# Nanobody design against a host attachment protein

The target was the host attachment protein of a Deltaproteobacteria bacterium.

Target sequence: MEKNIGLWVDHSKAYLVTLKAKSETRTRFDAEIDSERTASYGSADRSPEKKVERRRINQLKEWYSELIKAISSADRIYIFGPGKAKNELLIAIEEDEAIASKVVGVEAADAMTENQMAARVRSFYGKEDSMTVPAYRRPPGA

Starting nanobody, numbered sequentially along the chain: QVQLVETGGGLVQPGGSLRLSCTASGFISDVDSMTWYRQAPGKQRELVAVIIIITDKPNYTDSVRGRFTISRDNTKNMVYLQMNSLKPEDTAVYYCNVNFGSSWGQGTQVTVSS

Modelled complex:
Amino acid sequence: MEKNIGLWVDHSKAYLVTLKAKSETRTRFDAEIDSERTASYGSADRSPEKKVERRRINQLKEWYSELIKAISSADRIYIFGPGKAKNELLIAIEEDEAIASKVVGVEAADAMTENQMAARVRSFYGKEDSMTVPAYRRPPGA
Amino acid sequence: QVQLVETGGGLVQPGGSLRLSCTASGFISDVDSMTWYRQAPGKQRELVAVIIIITDKPNYTDSVRGRFTISRDNTKNMVYLQMNSLKPEDTAVYYCNVNFGSSWGQGTQVTVSS
Repeated sequence: MEKNIGLWVDHSKAYLVTLKAKSETRTRFDAEIDSERTASYGSADRSPEKKVERRRINQLKEWYSELIKAISSADRIYIFGPGKAKNELLIAIEEDEAIASKVVGVEAADAMTENQMAARVRSFYGKEDSMTVPAYRRPPGA
Repeated sequence: QVQLVETGGGLVQPGGSLRLSCTASGFISDVDSMTWYRQAPGKQRELVAVIIIITDKPNYTDSVRGRFTISRDNTKNMVYLQMNSLKPEDTAVYYCNVNFGSSWGQGTQVTVSS
């Protein structure tokens, strides 16, 4: 059976929705990235070197590496979320052609609940059951 | 708000070709991928083709790989699906989507029949 996933991702967390046959599972990941802390400027602990930025870059690389491991067994991959994290993850995925060839969508999305995330993933793959799919497929205002 | 209009469908014989077009109107921002779906009678909607904007890479479902080509025109906010070597199994209503979460259009009917 084909394993279809959706991954909502930002710089602090991700939610993986896995669809296989009629089964759905959900997994949460939390990033261990130092807060950039715009407040770091307020705390005056500012290095003129780029060590702070390099540390954050390395933490983001580790974050994306963790997510890539979690999605590597999928047959199709849909990535969505706010901001730049989805695009940064896509760039990291491109280093592995076997995984990159499975990406079938990348889309901007605002913050949303886990239920909304799962519904969006089901809709993206057309996997709504008959009780949750609009039976008529009428466009609004048609 | 984005409205999508699919055109280019029709009746064609097996082995024939069609070119579908998707025109997006309204406000379009942050388009990261463009997709074509299809839905045959009595079946769930399935992905057909996608183009990922950042990488400019297409991807296809296995049943159409090598026969269909997705492309886009950056200057006109249009996406295309060139369908060659059409088979009866390709008969469906085809839909495009350029910013998931938007409304779906009416689609365009493709019928492959002798």

All structures and outcomes came from computational prediction rather than measurement, and real binding may differ.

## Contacts along the CDR loops

Step 1 made D32E in CDR1, where Asp32 formed a salt bridge with target Lys86, packed against Val106 and Glu107, and hydrogen-bonded to the Ala108 backbone. Predicted binding deteriorated sharply versus the running best, then the starting design, which was retained. The variant had no reliable pose, leaving the cause unclear.

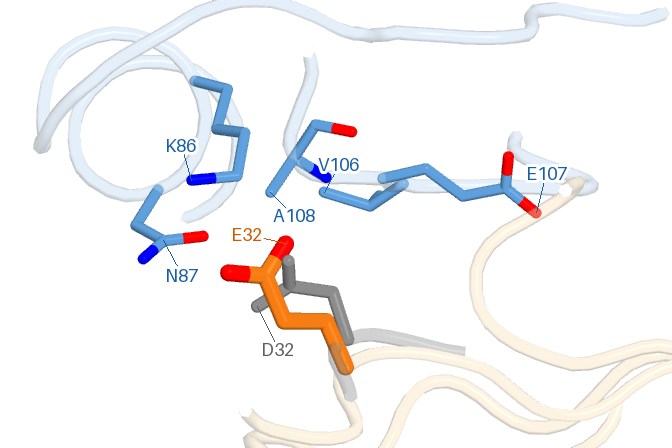
D32E overlaid on the earlier pose, with the old side chain gray, the new one orange, and target residues including Lys86 and Val106 blue. Here and below, any dashes link polar atoms that lie close in one sampled model; the description keeps to bonds found in a majority of the models.

Step 2 made K57T in CDR2, replacing a lysine that formed salt bridges with the target's helical Glu94 and Glu97. The variant's predicted affinity came out far behind the running best, and it was dropped. No dependable complex emerged, plausibly because short, neutral threonine could not pair with those acids.

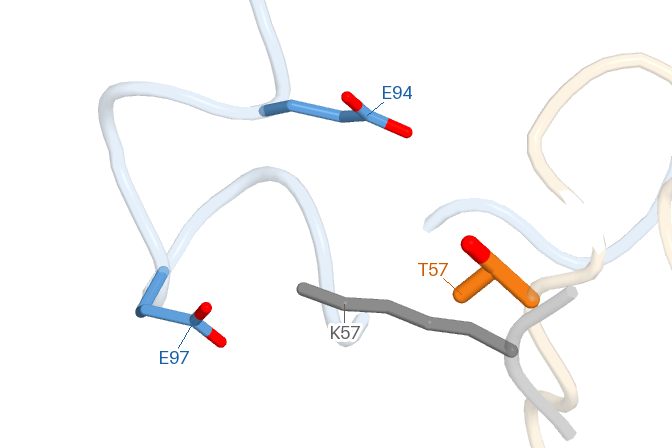
K57T beside target Glu94 and Glu97.

Step 3 replaced the same salt-bridging lysine through K57Y. Binding was expected to be much poorer, and the running best stood. The pose was again uncertain, suggesting that aromatic bulk could not stand in for positive charge.

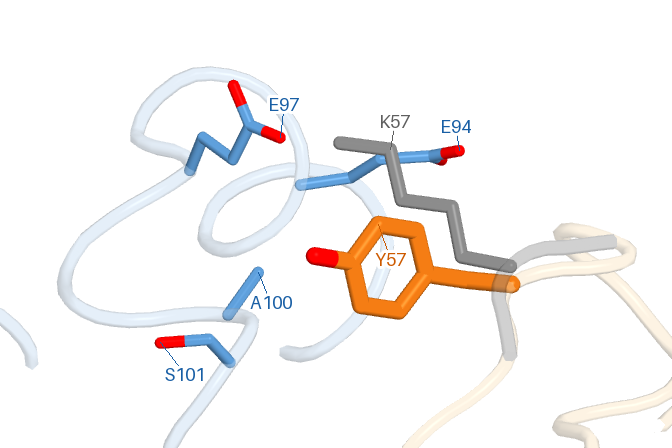
K57Y near target Glu94, Glu97, Ala100 and Ser101.

Step 4 made I54V in CDR2, where Ile54 rested against target Leu90. The variant was predicted to bind far less strongly and was discarded. It had no trustworthy placement, though the smaller valine may have covered Leu90 less well.

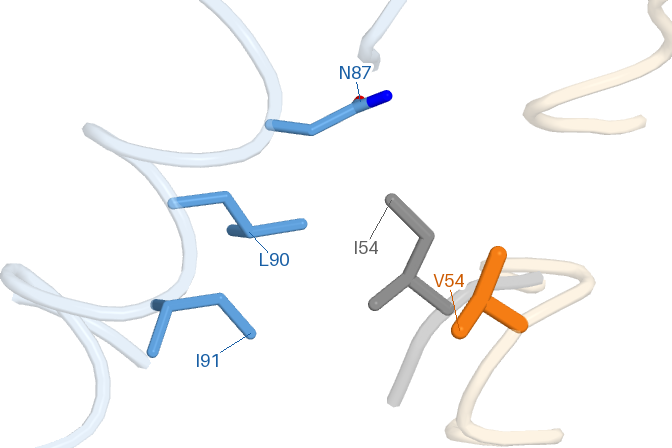
I54V overlaid on the earlier pose near target Asn87, Leu90 and Ile91.

Step 5 combined D30Y, D32N and S33L in CDR1. Asp30 grazed target Ala108, Asp32 paired with target Lys86, and Ser33 hydrogen-bonded to the backbone of target Val106. Modelled binding deteriorated greatly, so none was kept. The pose was unresolved, and lost charge could not be separated from added bulk as the cause.

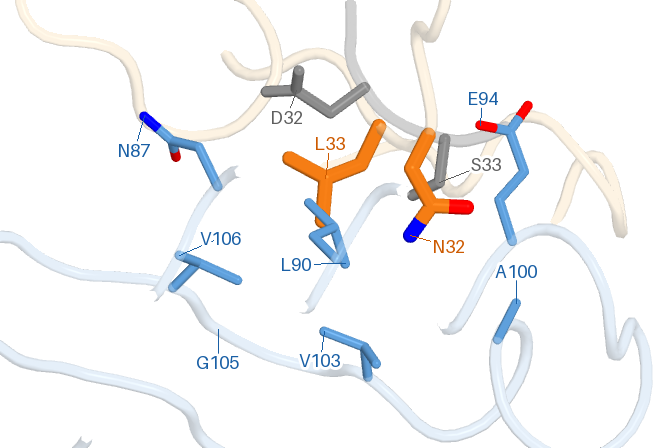
D32N and S33L with target residues including Asn87, Leu90 and Val106.

Step 6 made K57Q, replacing the binder's partner for target Glu94 and Glu97. Predicted affinity fell far behind the running best, and Lys57 stayed. With no credible pose even for this long, polar side chain, charge appeared to be what mattered.

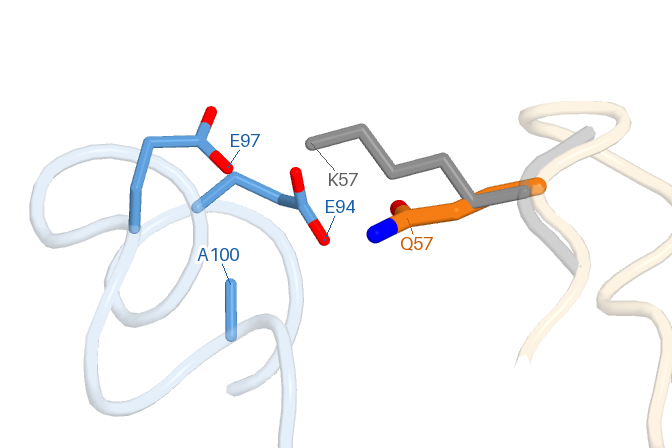
K57Q overlaid on the earlier pose beside target Glu94, Glu97 and Ala100.

Step 7 combined I52K in CDR2 with F100L and S103F in CDR3. Ile52 lay against target Gly105 and Val106. Binder Phe100 packed against target Ser123 and Phe124 and made a backbone hydrogen bond to Glu107, while binder Ser103 had no lasting contact. Binding was expected to be much poorer, and the set was rejected. No reliable pose formed. Burying lysine against a nonpolar surface could have been costly, but no replacement was isolated.

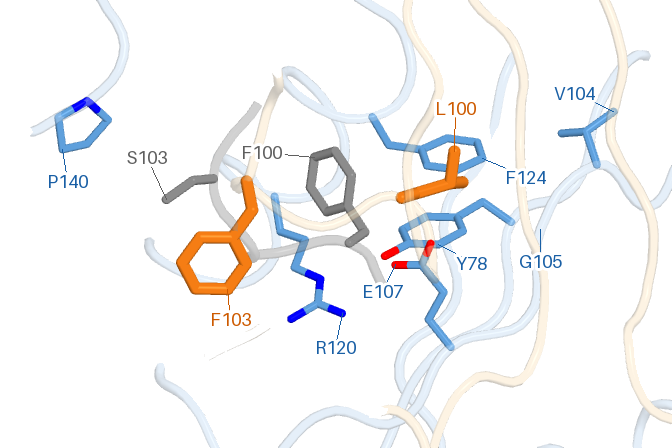
F100L and S103F overlaid on the earlier pose near target Glu107, Arg120 and Phe124.

Step 8 made I54R and T55N in CDR2. Both original residues leaned on target Leu90, and Thr55 also met Glu94. The variant was predicted to bind far less strongly and was set aside. Its placement was uncertain, and the more polar pair probably suited the leucine surface poorly.

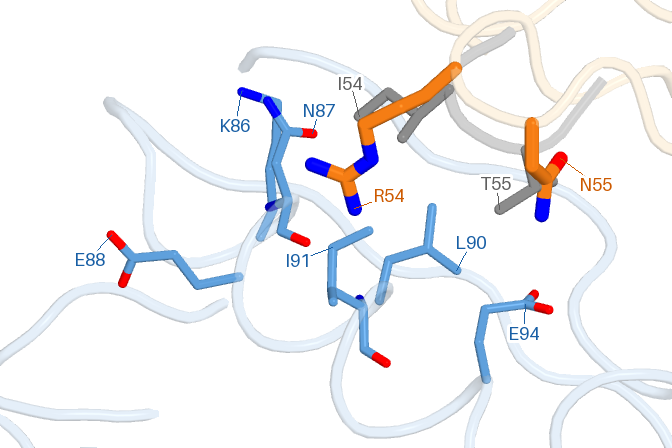
I54R and T55N overlaid on the earlier pose near target Leu90, Ile91 and Glu94.

## The surface around target Val104

Step 9 made V50S in CDR2, where Val50 packed against target Val104, just before a strand. Predicted binding improved greatly, and the variant became the running best. Ser50 kept that packing and added a hydrogen bond to the Val104 backbone, while binder Ser33 gained contact with target Gly105. The small hydroxyl side chain probably satisfied an exposed backbone group and let the strand sit closer.

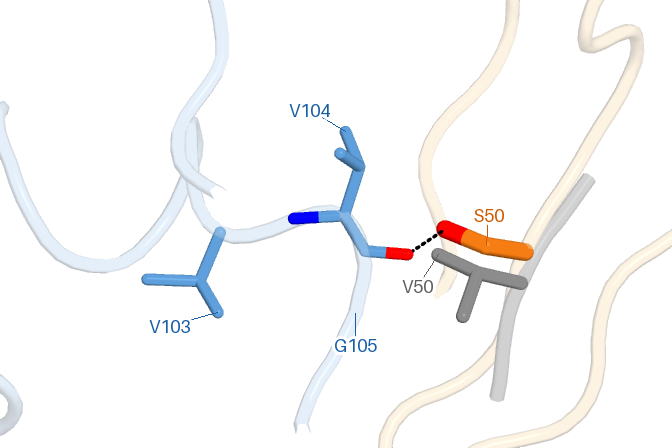
V50S beside target Val103, Val104 and Gly105.

Step 10 combined N59S and F100K. Asn59 in CDR2 hydrogen-bonded to the backbone of target Ser101 and touched Val104, while binder Phe100 lay against target Arg120, Ser123 and Phe124. Predicted affinity came out about even with the running best, which was retained. Ser59 only brushed target Ser101, Val103 and Val104, and Lys100 only brushed target Glu107. The thinner contacts did not explain the tie.

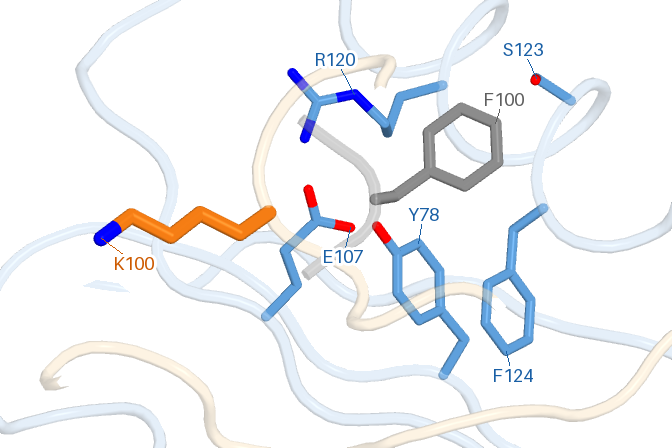
F100K near target Glu107, Arg120, Ser123 and Phe124.

Step 11 made N59Q, lengthening the amide that contacted target Ser101 and Val104. Binding was expected to be much poorer, and Asn59 stayed. Gln59 kept the hydrogen bond but packed against Ser101 instead of Val104. Binder Ser50 lost its packing with target Val104, as did binder Phe100 with target Phe124, suggesting that glutamine's reach loosened the wider fit.

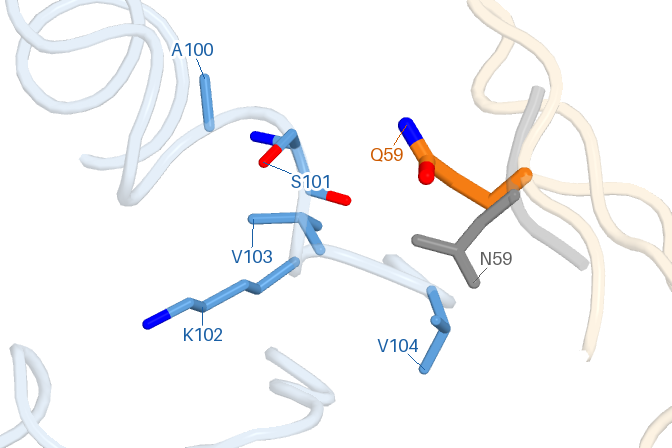
Binder N59Q near target Ser101, Val103 and Val104.

Step 12 combined S50I and N97Y. Ser50 hydrogen-bonded to target Val104, whereas Asn97 in CDR3 had no persistent contact. The variant was predicted to bind less strongly and was dropped. Ile50 packed against target Val104 and Gly105 without the hydrogen bond, and Tyr97 skimmed target Glu107 and Val133. The pose shifted, giving binder Ile54 and Asn59 new contacts but breaking hydrogen bonds from framework Tyr37 and Arg45 to the backbone of target Phe124 and Ser123. Either replacement could have contributed.

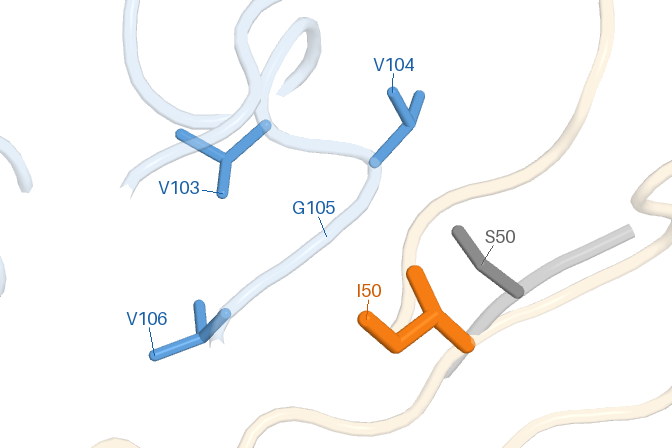
S50I beside target Val104, Gly105 and Val106.

## The target's helix and neighbouring strand

Step 13 combined S33D and I54L. Ser33 touched target Gly105 and hydrogen-bonded to the Val106 backbone, while Ile54 packed against target Leu90. Predicted binding deteriorated sharply, and the running best was unchanged. No dependable pose was found. Aspartate may have been ill suited to lying against the strand backbone, although it was not tested alone.

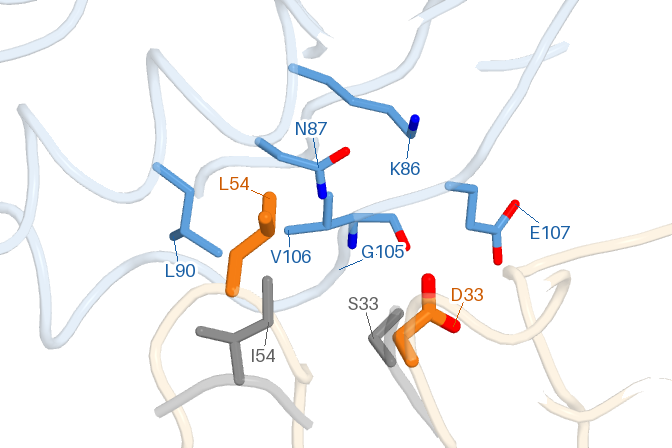
S33D and I54L overlaid on the earlier pose near target Leu90, Gly105 and Val106.

Step 14 paired D32E with N99L in CDR3. In the running best, Asp32 packed against target Val106 without its original salt bridge, and Asn99 grazed target Glu107. Predicted affinity came out ahead, and both replacements were carried forward. Glu32 kept the packing, formed a salt bridge with target Lys86 and hydrogen-bonded to Asn87, while Leu99 still only grazed Glu107. Glutamate's extra reach may have helped, but given step 1, any benefit apparently depended on Ser50, Leu99 or both.

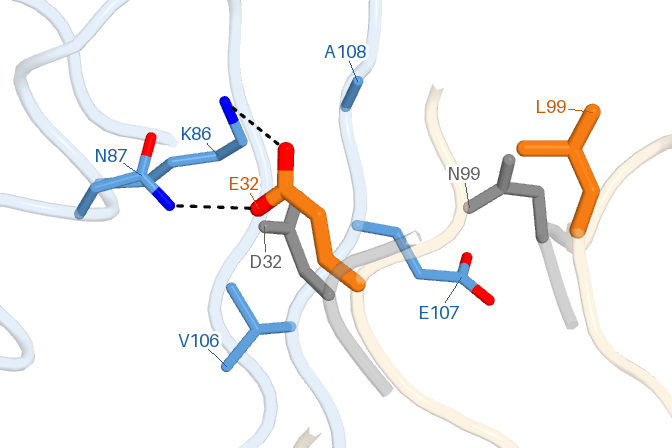
D32E and N99L near target Lys86, Asn87, Val106 and Glu107.

Step 15 combined I54L, K57R and N59H in CDR2. Ile54 by then only brushed target Asn87 and Leu90, Lys57 paired with target Glu94 and Glu97, and Asn59 contacted target Ser101 and Val104. Binding was expected to be better, and the variant became the running best. Leu54 packed against target Leu90 and Ile91, Arg57 kept the salt bridges and reached target Ala100, and His59 gave up the Ser101 hydrogen bond while lying against target Arg76 and Val104. Binder Ser33 gained packing with target Val106, and Ser50 lost its packing with Val104. Broader coverage with the charge preserved was a plausible explanation, but no single replacement could be credited.

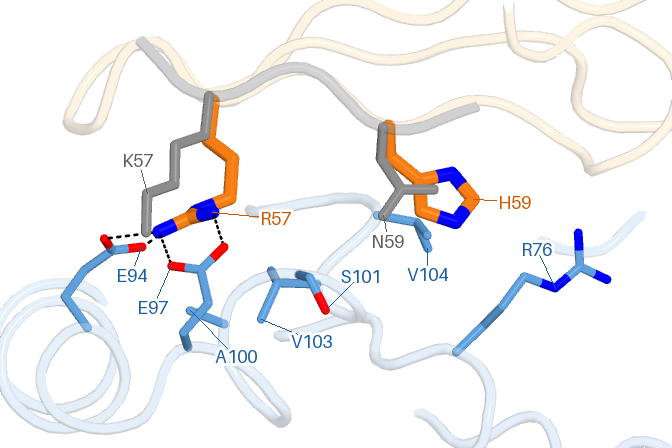
K57R and N59H near target Arg76, Glu94, Glu97 and Val104.

## Binder position 50 and CDR3

Step 16 made S50V, replacing the serine that hydrogen-bonded to the backbone of target Val104. The variant was predicted to bind far less strongly, so Ser50 stayed. Val50 offered only packing, and binder Ser33 lost its packing with target Gly105 and Val106. A new hydrogen bond from His59 to the backbone of target Ser101 did not compensate. This mirrored step 9, supporting a need for a small polar side chain here.

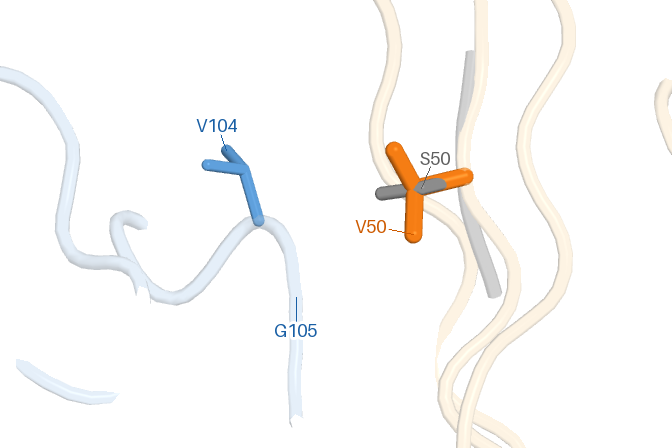
S50V beside target Val104 and Gly105.

Step 17 combined S50V and L99N, replacing the hydrogen-bond partner of target Val104 and the leucine that skimmed target Glu107. Predicted binding deteriorated greatly, and neither was kept. Unlike S50V alone, the pair gave no reliable pose, hinting that Leu99 contributed in a way its light contact did not explain.

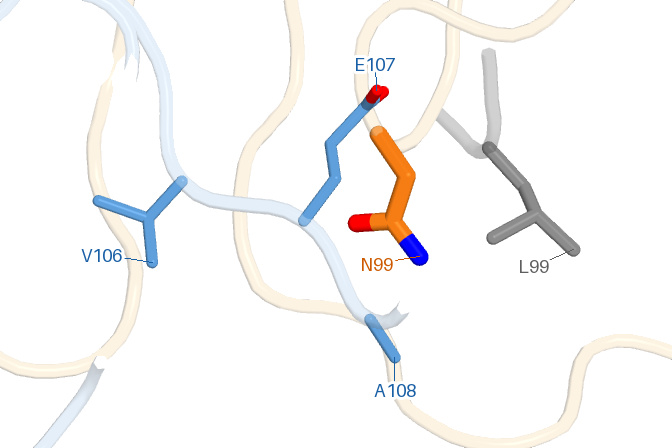
L99N overlaid on the earlier pose near target Val106, Glu107 and Ala108.

## What the target wants from a binder

The best design came from step 15 and carried D32E, V50S, I54L, K57R, N59H and N99L. It had a confidently modelled interface and was predicted to bind far better than the starting nanobody.

Final sequence: QVQLVETGGGLVQPGGSLRLSCTASGFISDVESMTWYRQAPGKQRELVASIIILTDRPHYTDSVRGRFTISRDNTKNMVYLQMNSLKPEDTAVYYCNVLFGSSWGQGTQVTVSS

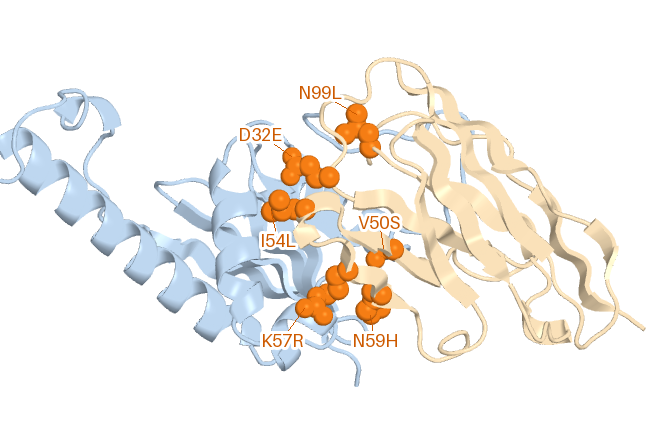
The final complex, with the target pale blue, the binder pale orange, and side chains that differ from the start as orange spheres.

The predictions most clearly favored serine at binder position 50, hydrogen-bonded to the backbone of target Val104, and a positive side chain at 57, facing target Glu94 and Glu97. Valine or isoleucine at 50 and neutral residues at 57 fared poorly.

Along the target's strand, the favored design kept small, polar Ser33 and hydrophobic Ile52 against Gly105 and Val106. Along the helix, it placed Leu54 and Thr55 against target Leu90, and Glu32 against target Lys86 and Asn87. Glu32, Leu54, Arg57, His59 and Leu99 were supported only in combinations. Framework Tyr37, Arg45 and Leu47, never varied, held target Val104, Ser123, Phe124 and Glu128, while binder Phe100 met target Glu107 and Arg120 but appeared replaceable in one pairing.

The predictions disfavored valine at binder position 54 and glutamine at 59. They also argued, less directly because other replacements came along, against bulk or charge at 33 and charge at 52 or 54.